Scientist: The target is an ankyrin repeat protein from Burkholderiaceae, possibly just one domain of it: MTMLFFAFQEALQRDPHRLAVASEVVRAGADPLQEVPDYGSPLGVMLNNSHPEFLRAMLDGGVDPNTMIEGRRPIIFFVARESTSGSLRLLVERGADVNRRDSLRNSVLYQALANRALDQIDYLLDHGANPNTYNINGESFPLGIWDDINTFAPNSPTYKKLIEIGDRIIKMGVKWPPETPEQIKARWGANPPRRLDDSKHPLP

The starting design is a 71-residue minibinder: DIKKAKDMTPEERKKAEQQLFDEVDKWFDNADEIIQEGKKTGDKAKAAKELREAWESFFKILIYFYKIFEN

Here is the predicted structure of the unmutated complex.
Amino acid sequence: MTMLFFAFQEALQRDPHRLAVASEVVRAGADPLQEVPDYGSPLGVMLNNSHPEFLRAMLDGGVDPNTMIEGRRPIIFFVARESTSGSLRLLVERGADVNRRDSLRNSVLYQALANRALDQIDYLLDHGANPNTYNINGESFPLGIWDDINTFAPNSPTYKKLIEIGDRIIKMGVKWPPETPEQIKARWGANPPRRLDDSKHPLP
Amino acid sequence: DIKKAKDMTPEERKKAEQQLFDEVDKWFDNADEIIQEGKKTGDKAKAAKELREAWESFFKILIYFYKIFEN
Repeated sequence: MTMLFFAFQEALQRDPHRLAVASEVVRAGADPLQEVPDYGSPLGVMLNNSHPEFLRAMLDGGVDPNTMIEGRRPIIFFVARESTSGSLRLLVERGADVNRRDSLRNSVLYQALANRALDQIDYLLDHGANPNTYNINGESFPLGIWDDINTFAPNSPTYKKLIEIGDRIIKMGVKWPPETPEQIKARWGANPPRRLDDSKHPLP
Repeated sequence: DIKKAKDMTPEERKKAEQQLFDEVDKWFDNADEIIQEGKKTGDKAKAAKELREAWESFFKILIYFYKIFEN
């Protein structure tokens, strides 16, 4: 994101009149998720912004909080960051399903961990996110937590937070130590999980 | 064939930045006029059609300036 486009996004987020116009444009049937080659989509580009006001305008205009970018990844995945916590809360408040999976069966918890968004992991767990999940490759959120505990220096704030999250998910029934991808794949045998929606771009 | 901001003088870059905000301002003014005319006439179908058409021009504005200012 260039510095100019960041300034443009910040100006829009502070302009209630333009946000209302944008909401009406979406209400009229404009698709803020329409992909433009090399650019992305208007909503997709704005999801990285720390201010949720454009997202609010899109939701007010009728965008489904469970909608997907390119039919593969629910928009909640793009706001699973510490910097986008306001947008995450907004989506959940508007009915986003925190247990939605992307096309590779990743969970939002797994994405939040990849982003090191540990406070957002707590938020998601508070709102019913299932920690006991794995993707199409047998990669799991619990194993990710376990690996990170073994990576960060003991006594660091990050380490302590990871330990707390680990203790929390154990109490929720997650096996410890977590299964490896090889152990998970071995359980699948002839019935591996399939990709979700990899041939379609459904609209909400 | 689009001159990039990195290849512009500071004066050229400032002018391109001003042009972006001017085009965006003009776009929002036009969209608001369509909305207000639809409210005035009650012709919501016409307003919706015009807003969808205007949305396409918004993409063109964003793409044009994104290509100028991308690193």

How does it sit?

Colleague: Two binder helices lie against the target. The first covers target residues from Leu4 to Glu24, with a salt bridge from binder Asp25 to target Arg18. The second runs past target Val25 and Ala28, along the loop from Gly29 to Tyr39, and back to Leu4 and Phe5. These structures and all effects on binding are computed predictions, not measurements.

Scientist: What happens with binder Ile35 to Phe together with Trp55 to Asn?

Colleague: Ile35 touches target Val21 and Glu24. Trp55 lies against target Val25, Ala30, Asp31, Pro32 and Pro42, and hydrogen-bonds to the Asp31 backbone. This mutant is far inferior by the score, and the binder has no reliable placement. Lost ring surface or crowding by the phenylalanine could each be responsible.

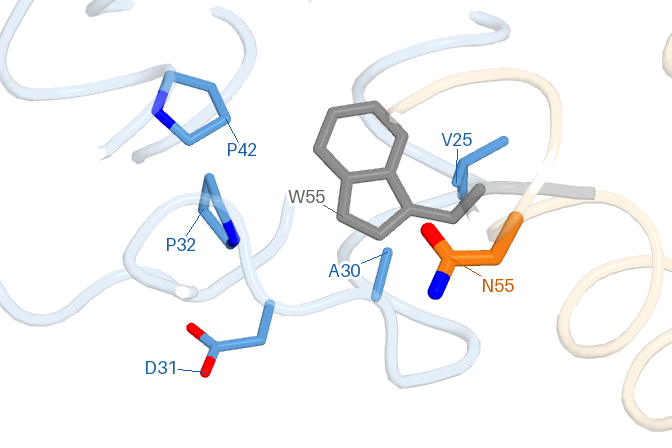
Trp55 to Asn near target Val25, Asp31 and Pro32, with the old side chain gray, the new one orange and target residues blue. Only one of the repeated predictions is pictured each time, with dashes for its possible hydrogen bonds; only those that persist from model to model count as bonds in the text.

Scientist: And binder Tyr66 to His?

Colleague: Tyr66 rests on target Phe5 and Tyr39. The modelled interface improves, making this mutant the template, the design that further edits build on. His66 meets target Leu4, Val36 and Tyr39, while binder Glu17 and Leu20 gain target Met3. The smaller ring may let the helices settle differently.

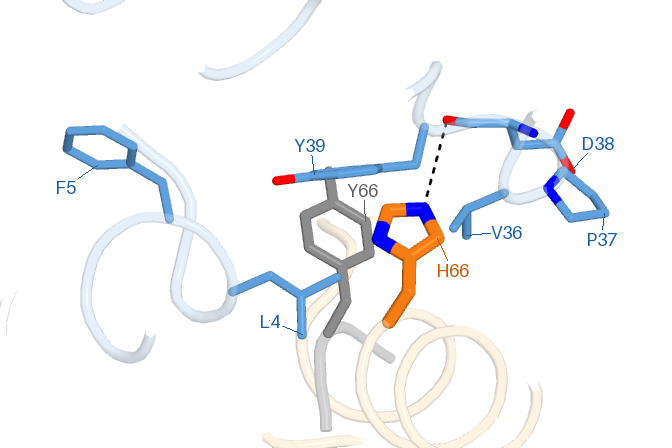
Tyr66 to His, with target Leu4, Phe5, Val36 and Tyr39.

Scientist: What about binder Phe28 to Leu with Phe59 to Gln?

Colleague: In the template, Phe28 nestles among target Phe8, Ala11, Leu12, Arg18 and Val21, and Phe59 lies along target Gln34, Glu35 and Val36. The pair is expected to hurt. Leu28 keeps only Arg18, and Gln59 merely grazes the loop. Both lose packing, so this mutant alone cannot assign the blame.

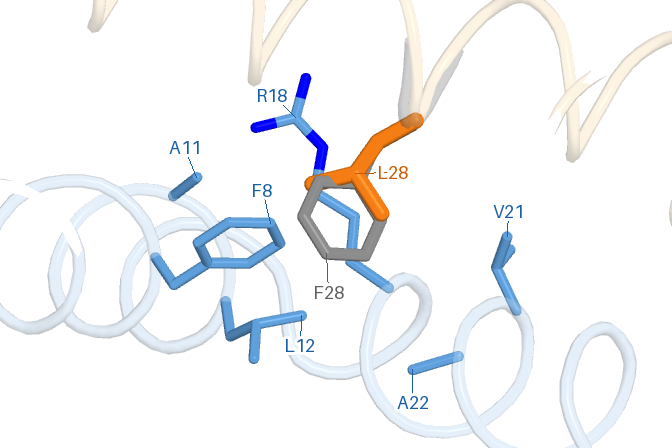
Phe28 to Leu, with target Phe8, Leu12, Arg18 and Val21.

Scientist: Then binder Phe59 to Gln by itself?

Colleague: That removes the same ring from target Gln34, Glu35 and Val36. The score is about level, and the template stays. Gln59 hydrogen-bonds to target Gln34, perhaps offsetting the lost packing. This points to Leu28 as the likely problem in the pair.

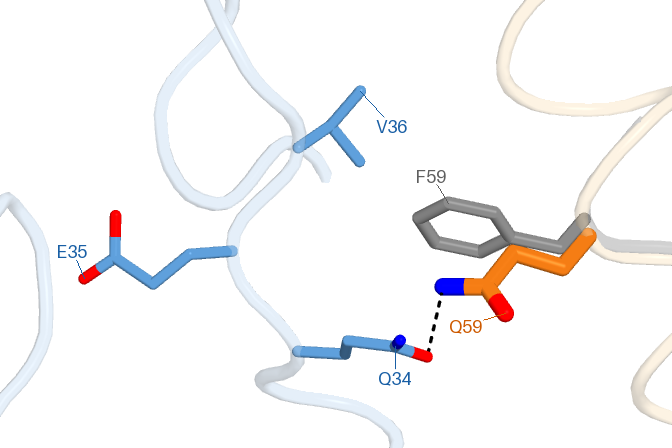
Phe59 to Gln beside target Gln34, Glu35 and Val36.

Scientist: How does binder Leu51 to Gly fare?

Colleague: Leu51 sits against target Val25 and Ala28. The modelled interface deteriorates sharply. Gly51 hardly reaches target Val25 and Ala30, and binder Ala48 and Arg52 both lose target Ala28, including the arginine's backbone hydrogen bond. Glycine probably leaves a hydrophobic gap and may also loosen the helix.

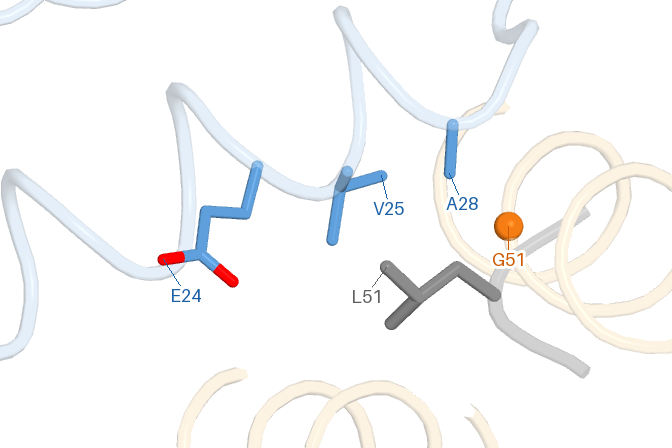
Leu51 to Gly, with target Glu24, Val25 and Ala28.

Scientist: Suppose we take binder Phe59 to Leu.

Colleague: The template still has the ring along target Gln34, Glu35 and Val36. The edit is expected to make little difference. Leu59 only brushes target Gln34, Val36 and Pro42, suggesting again that close packing by phenylalanine adds little here.

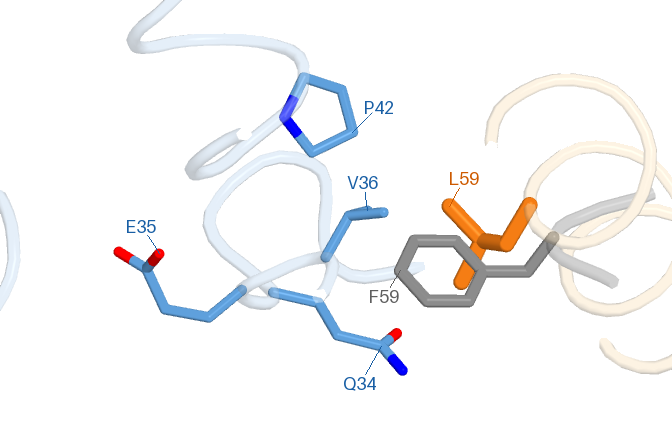
Phe59 to Leu, with target Gln34, Val36 and Pro42.

Scientist: And binder His66 to Ile?

Colleague: His66 contacts target Leu4, Val36 and Tyr39. By the score, this mutant is inferior. Ile66 touches target Phe5 and Tyr39, as the original tyrosine does, and binder Phe69 loses target Met3. Histidine's compact, polar ring seems to fit this spot better than either alternative.

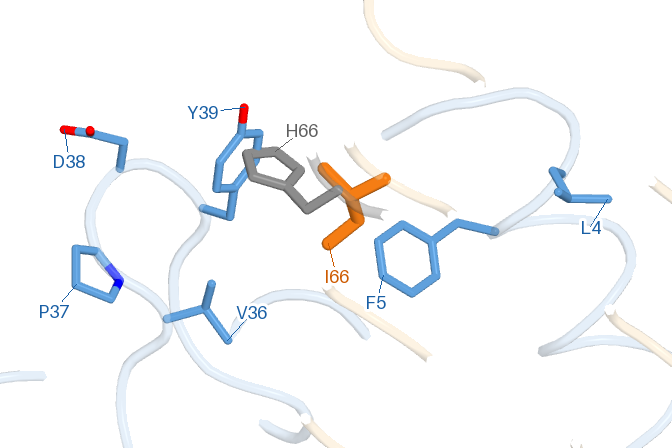
His66 to Ile among target Leu4, Phe5, Val36 and Tyr39.

Scientist: What does binder Ala48 to Gly do?

Colleague: Ala48 touches only target Ala28. The modelled interface is essentially unchanged. Gly48 makes just a glancing contact with that residue, so the methyl group appears dispensable, unlike the larger side chain of binder Leu51 a turn away.

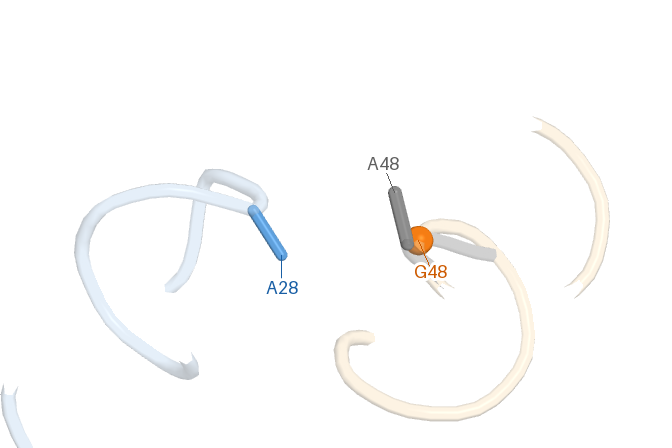
Ala48 to Gly opposite target Ala28.

Scientist: What about binder Glu17 to Ile?

Colleague: Glu17 leans on target Met3. The edit is expected to hurt badly. Ile17 meets target Leu4 instead, binder Leu20 loses target Met3 and Ala7, and binder Phe21 loses target Phe6. A branched hydrophobic side chain may disturb how this end of the helix seats, though the contacts don't fully explain so large a drop.

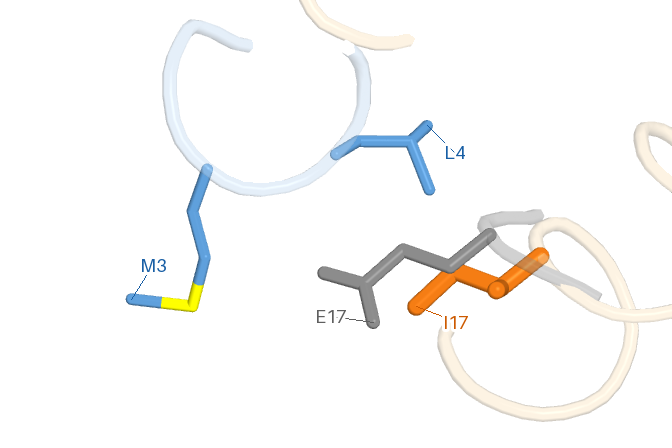
Glu17 to Ile near target Met3 and Leu4.

Scientist: And binder Phe28 to Ser with Phe69 to Met?

Colleague: Phe28 occupies the patch around target Phe8, Leu12, Arg18 and Val21, while Phe69 touches target Met3. The mutant is far inferior by the score, and the binder shifts position. Ser28 scarcely reaches target Arg18 and Val21, and Met69 meets target Thr2 and Leu4. Emptying that patch is a plausible cause, consistent with the Leu28 mutant, but Met69 may contribute.

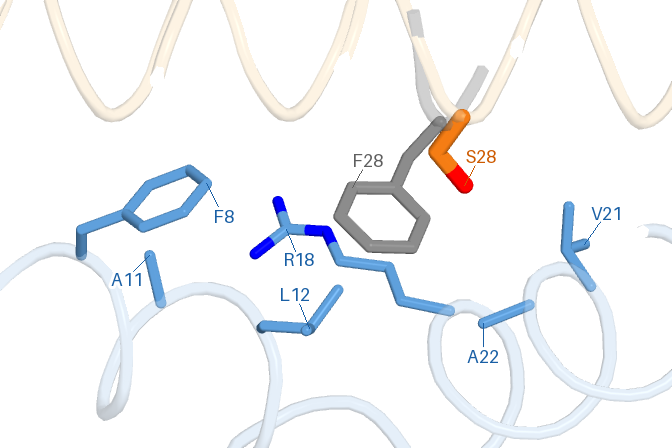
Phe28 to Ser, with target Phe8, Leu12, Arg18 and Val21.

Scientist: How about binder Trp27 to Phe with Phe59 to His?

Colleague: Trp27 touches target Val25, and Phe59 lines target Gln34 to Val36. Together the edits are expected to help, and both enter the template. Phe27 keeps Val25 and His59 keeps Gln34. Binder Phe21, His66 and Lys67 gain target Glu10, Pro42 and Tyr39, respectively. Smaller rings may allow a closer fit elsewhere, but neither edit can be credited separately.

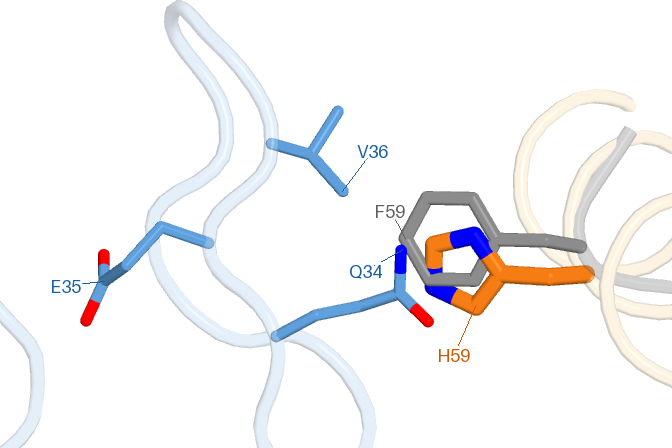
Phe59 to His beside target Gln34, Glu35 and Val36.

Scientist: What comes of binder Asp32 to Glu?

Colleague: Asp32 hydrogen-bonds to target His17 and touches target Val21. The score hardly moves, so aspartate stays. Glu32 preserves both contacts but brings its negative charge near target Asp15, so the extra reach seems to offer no net advantage.

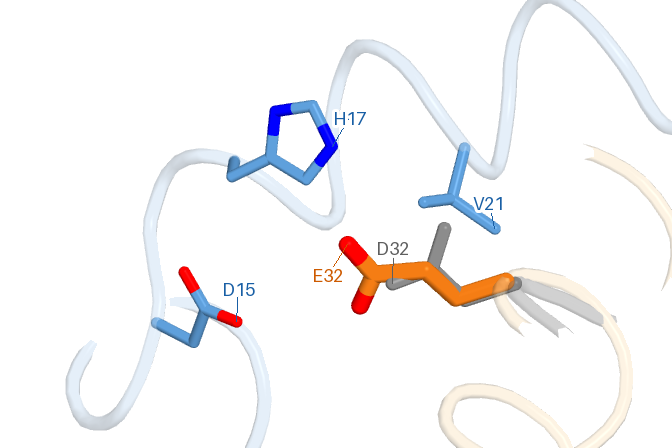
Asp32 to Glu, with target Asp15, His17 and Val21.

Scientist: And binder Trp55 to Asn on its own?

Colleague: Trp55 now spans target Val25, Ala30, Asp31, Pro32 and Leu43, and hydrogen-bonds to target Gln34. The modelled interface deteriorates. Asn55 retains only Val25 and Ala30, and binder His66 and Lys67 lose their newly gained contacts. Asparagine is probably too small to bridge the target's helix and loop.

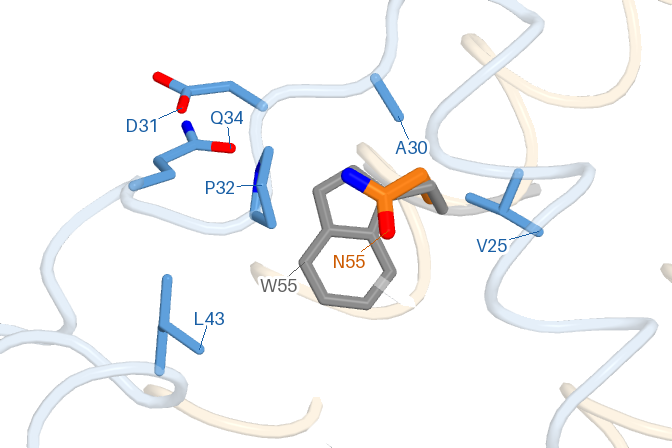
Trp55 to Asn, with target Val25, Ala30, Pro32, Gln34 and Leu43.

Scientist: What if binder Ala48 goes to Glu?

Colleague: Its one partner is still target Ala28. The predicted effect is neutral. Glu48 also rests on Ala28, and the position probably lies at the rim, where a charge can stay in water.

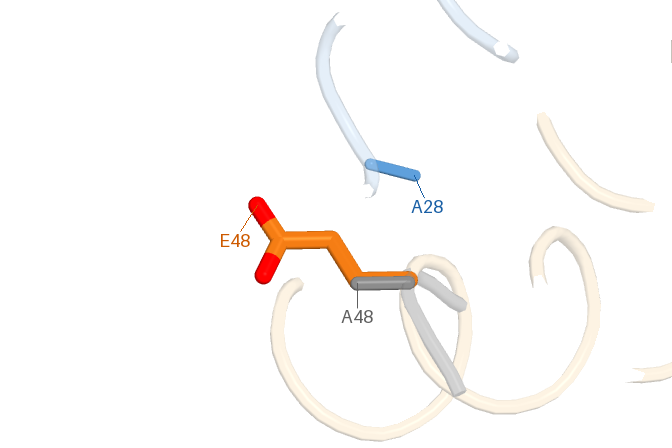
Ala48 to Glu opposite target Ala28.

Scientist: And binder Asp32 to Leu with Ala48 to Asp?

Colleague: Asp32 engages target His17 and Val21, and Ala48 meets target Ala28. This mutant roughly ties with the template by the score. Leu32 keeps Val21 but gives up the hydrogen bond to His17, while Asp48 keeps Ala28. Unless the effects cancel, that bond is not essential.

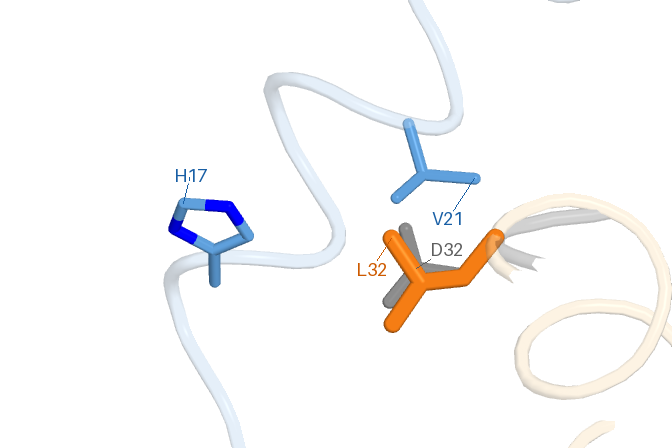
Asp32 to Leu near target His17 and Val21.

Scientist: What about binder Glu56 to Pro?

Colleague: Glu56 has no consistent contact with the target. The edit is expected to hurt. Pro56 has none either, but the binder moves: its Glu17 and Leu20 lose target Met3, and its Phe21 picks up target Leu4 and Phe8. Proline lacks the backbone NH that a helix needs, so it likely distorts the second helix beside Trp55.

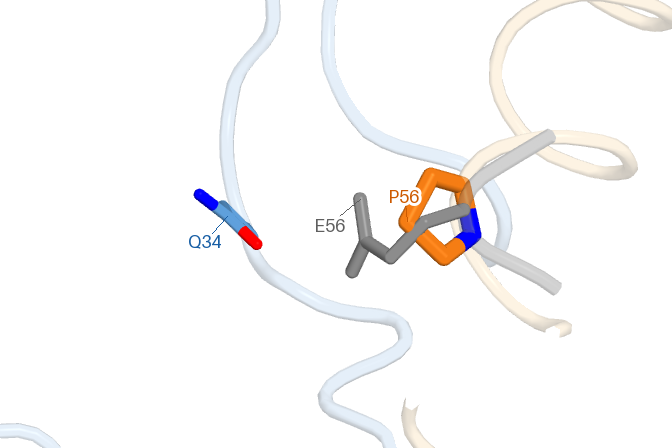
Glu56 to Pro, shown with target Gln34.

Scientist: How does binder Trp55 to Gln compare?

Colleague: The tryptophan covers target Val25, Ala30 to Pro32 and Leu43, with its hydrogen bond to Gln34. The result is inferior by the score. Like asparagine, Gln55 reaches only Val25 and Ala30. A longer amide apparently still cannot replace the broad, flat indole.

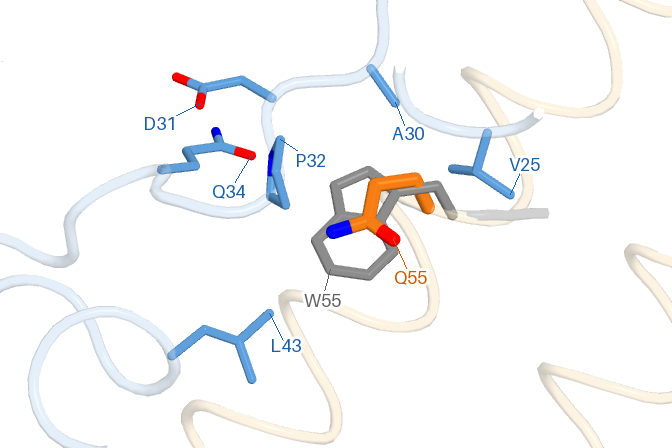
Trp55 to Gln, with target Val25, Ala30, Pro32, Gln34 and Leu43.

Scientist: And binder Ile63 to Thr?

Colleague: Ile63 contacts target Val36 and Pro42. The modelled interface improves, and the edit joins the template. Thr63 keeps only Val36, and binder Trp55 loses target Val25. However, binder His59 and His66 now hydrogen-bond to the backbone of target Gln34 and Tyr39, respectively. The smaller side chain may let both histidines approach the loop.

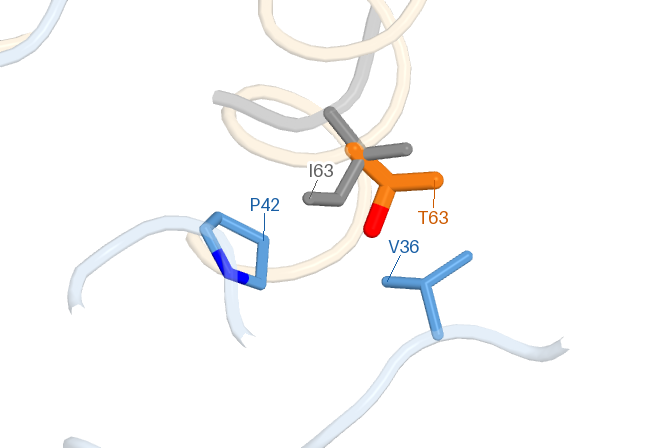
Ile63 to Thr beside target Val36 and Pro42.

Scientist: Which design comes out best overall?

Colleague: That last mutant, which carries Trp27 to Phe, Phe59 to His, Ile63 to Thr and Tyr66 to His. It is far superior to the start by the score, and its interface is predicted with confidence. Its sequence is: DIKKAKDMTPEERKKAEQQLFDEVDKFFDNADEIIQEGKKTGDKAKAAKELREAWESFHKILTYFHKIFEN

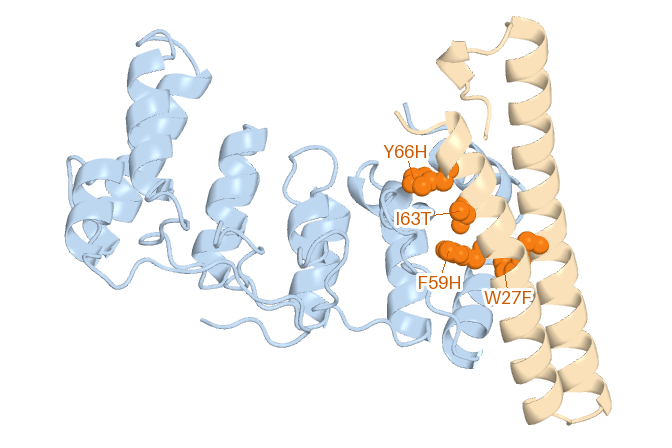
The final complex, with the target pale blue, the binder pale orange and the side chains that differ from the start as orange spheres.

Scientist: So what does this target want from a binder?

Colleague: The predictions favor a hydrophobic core. That means binder Phe28 in the patch around target Phe8, Leu12 and Val21, Leu51 against target Val25 and Ala28, and Trp55 across target Ala30 to Pro32 and Leu43. Along the target loop from Gln34 to Tyr39, they favor compact polar side chains: binder His66, Thr63 and His59, although His59 has support only in combination with Phe27. Binder Asp25 and Asp29 form salt bridges with target Arg18, but no edit tests their worth.

Binder positions 32 and 48 look tolerant, and 59 accepts several side chains. The predictions argue against shrinking the core residues, putting isoleucine at binder 17 or 66, and placing proline within the second helix, even at a position that does not touch the target.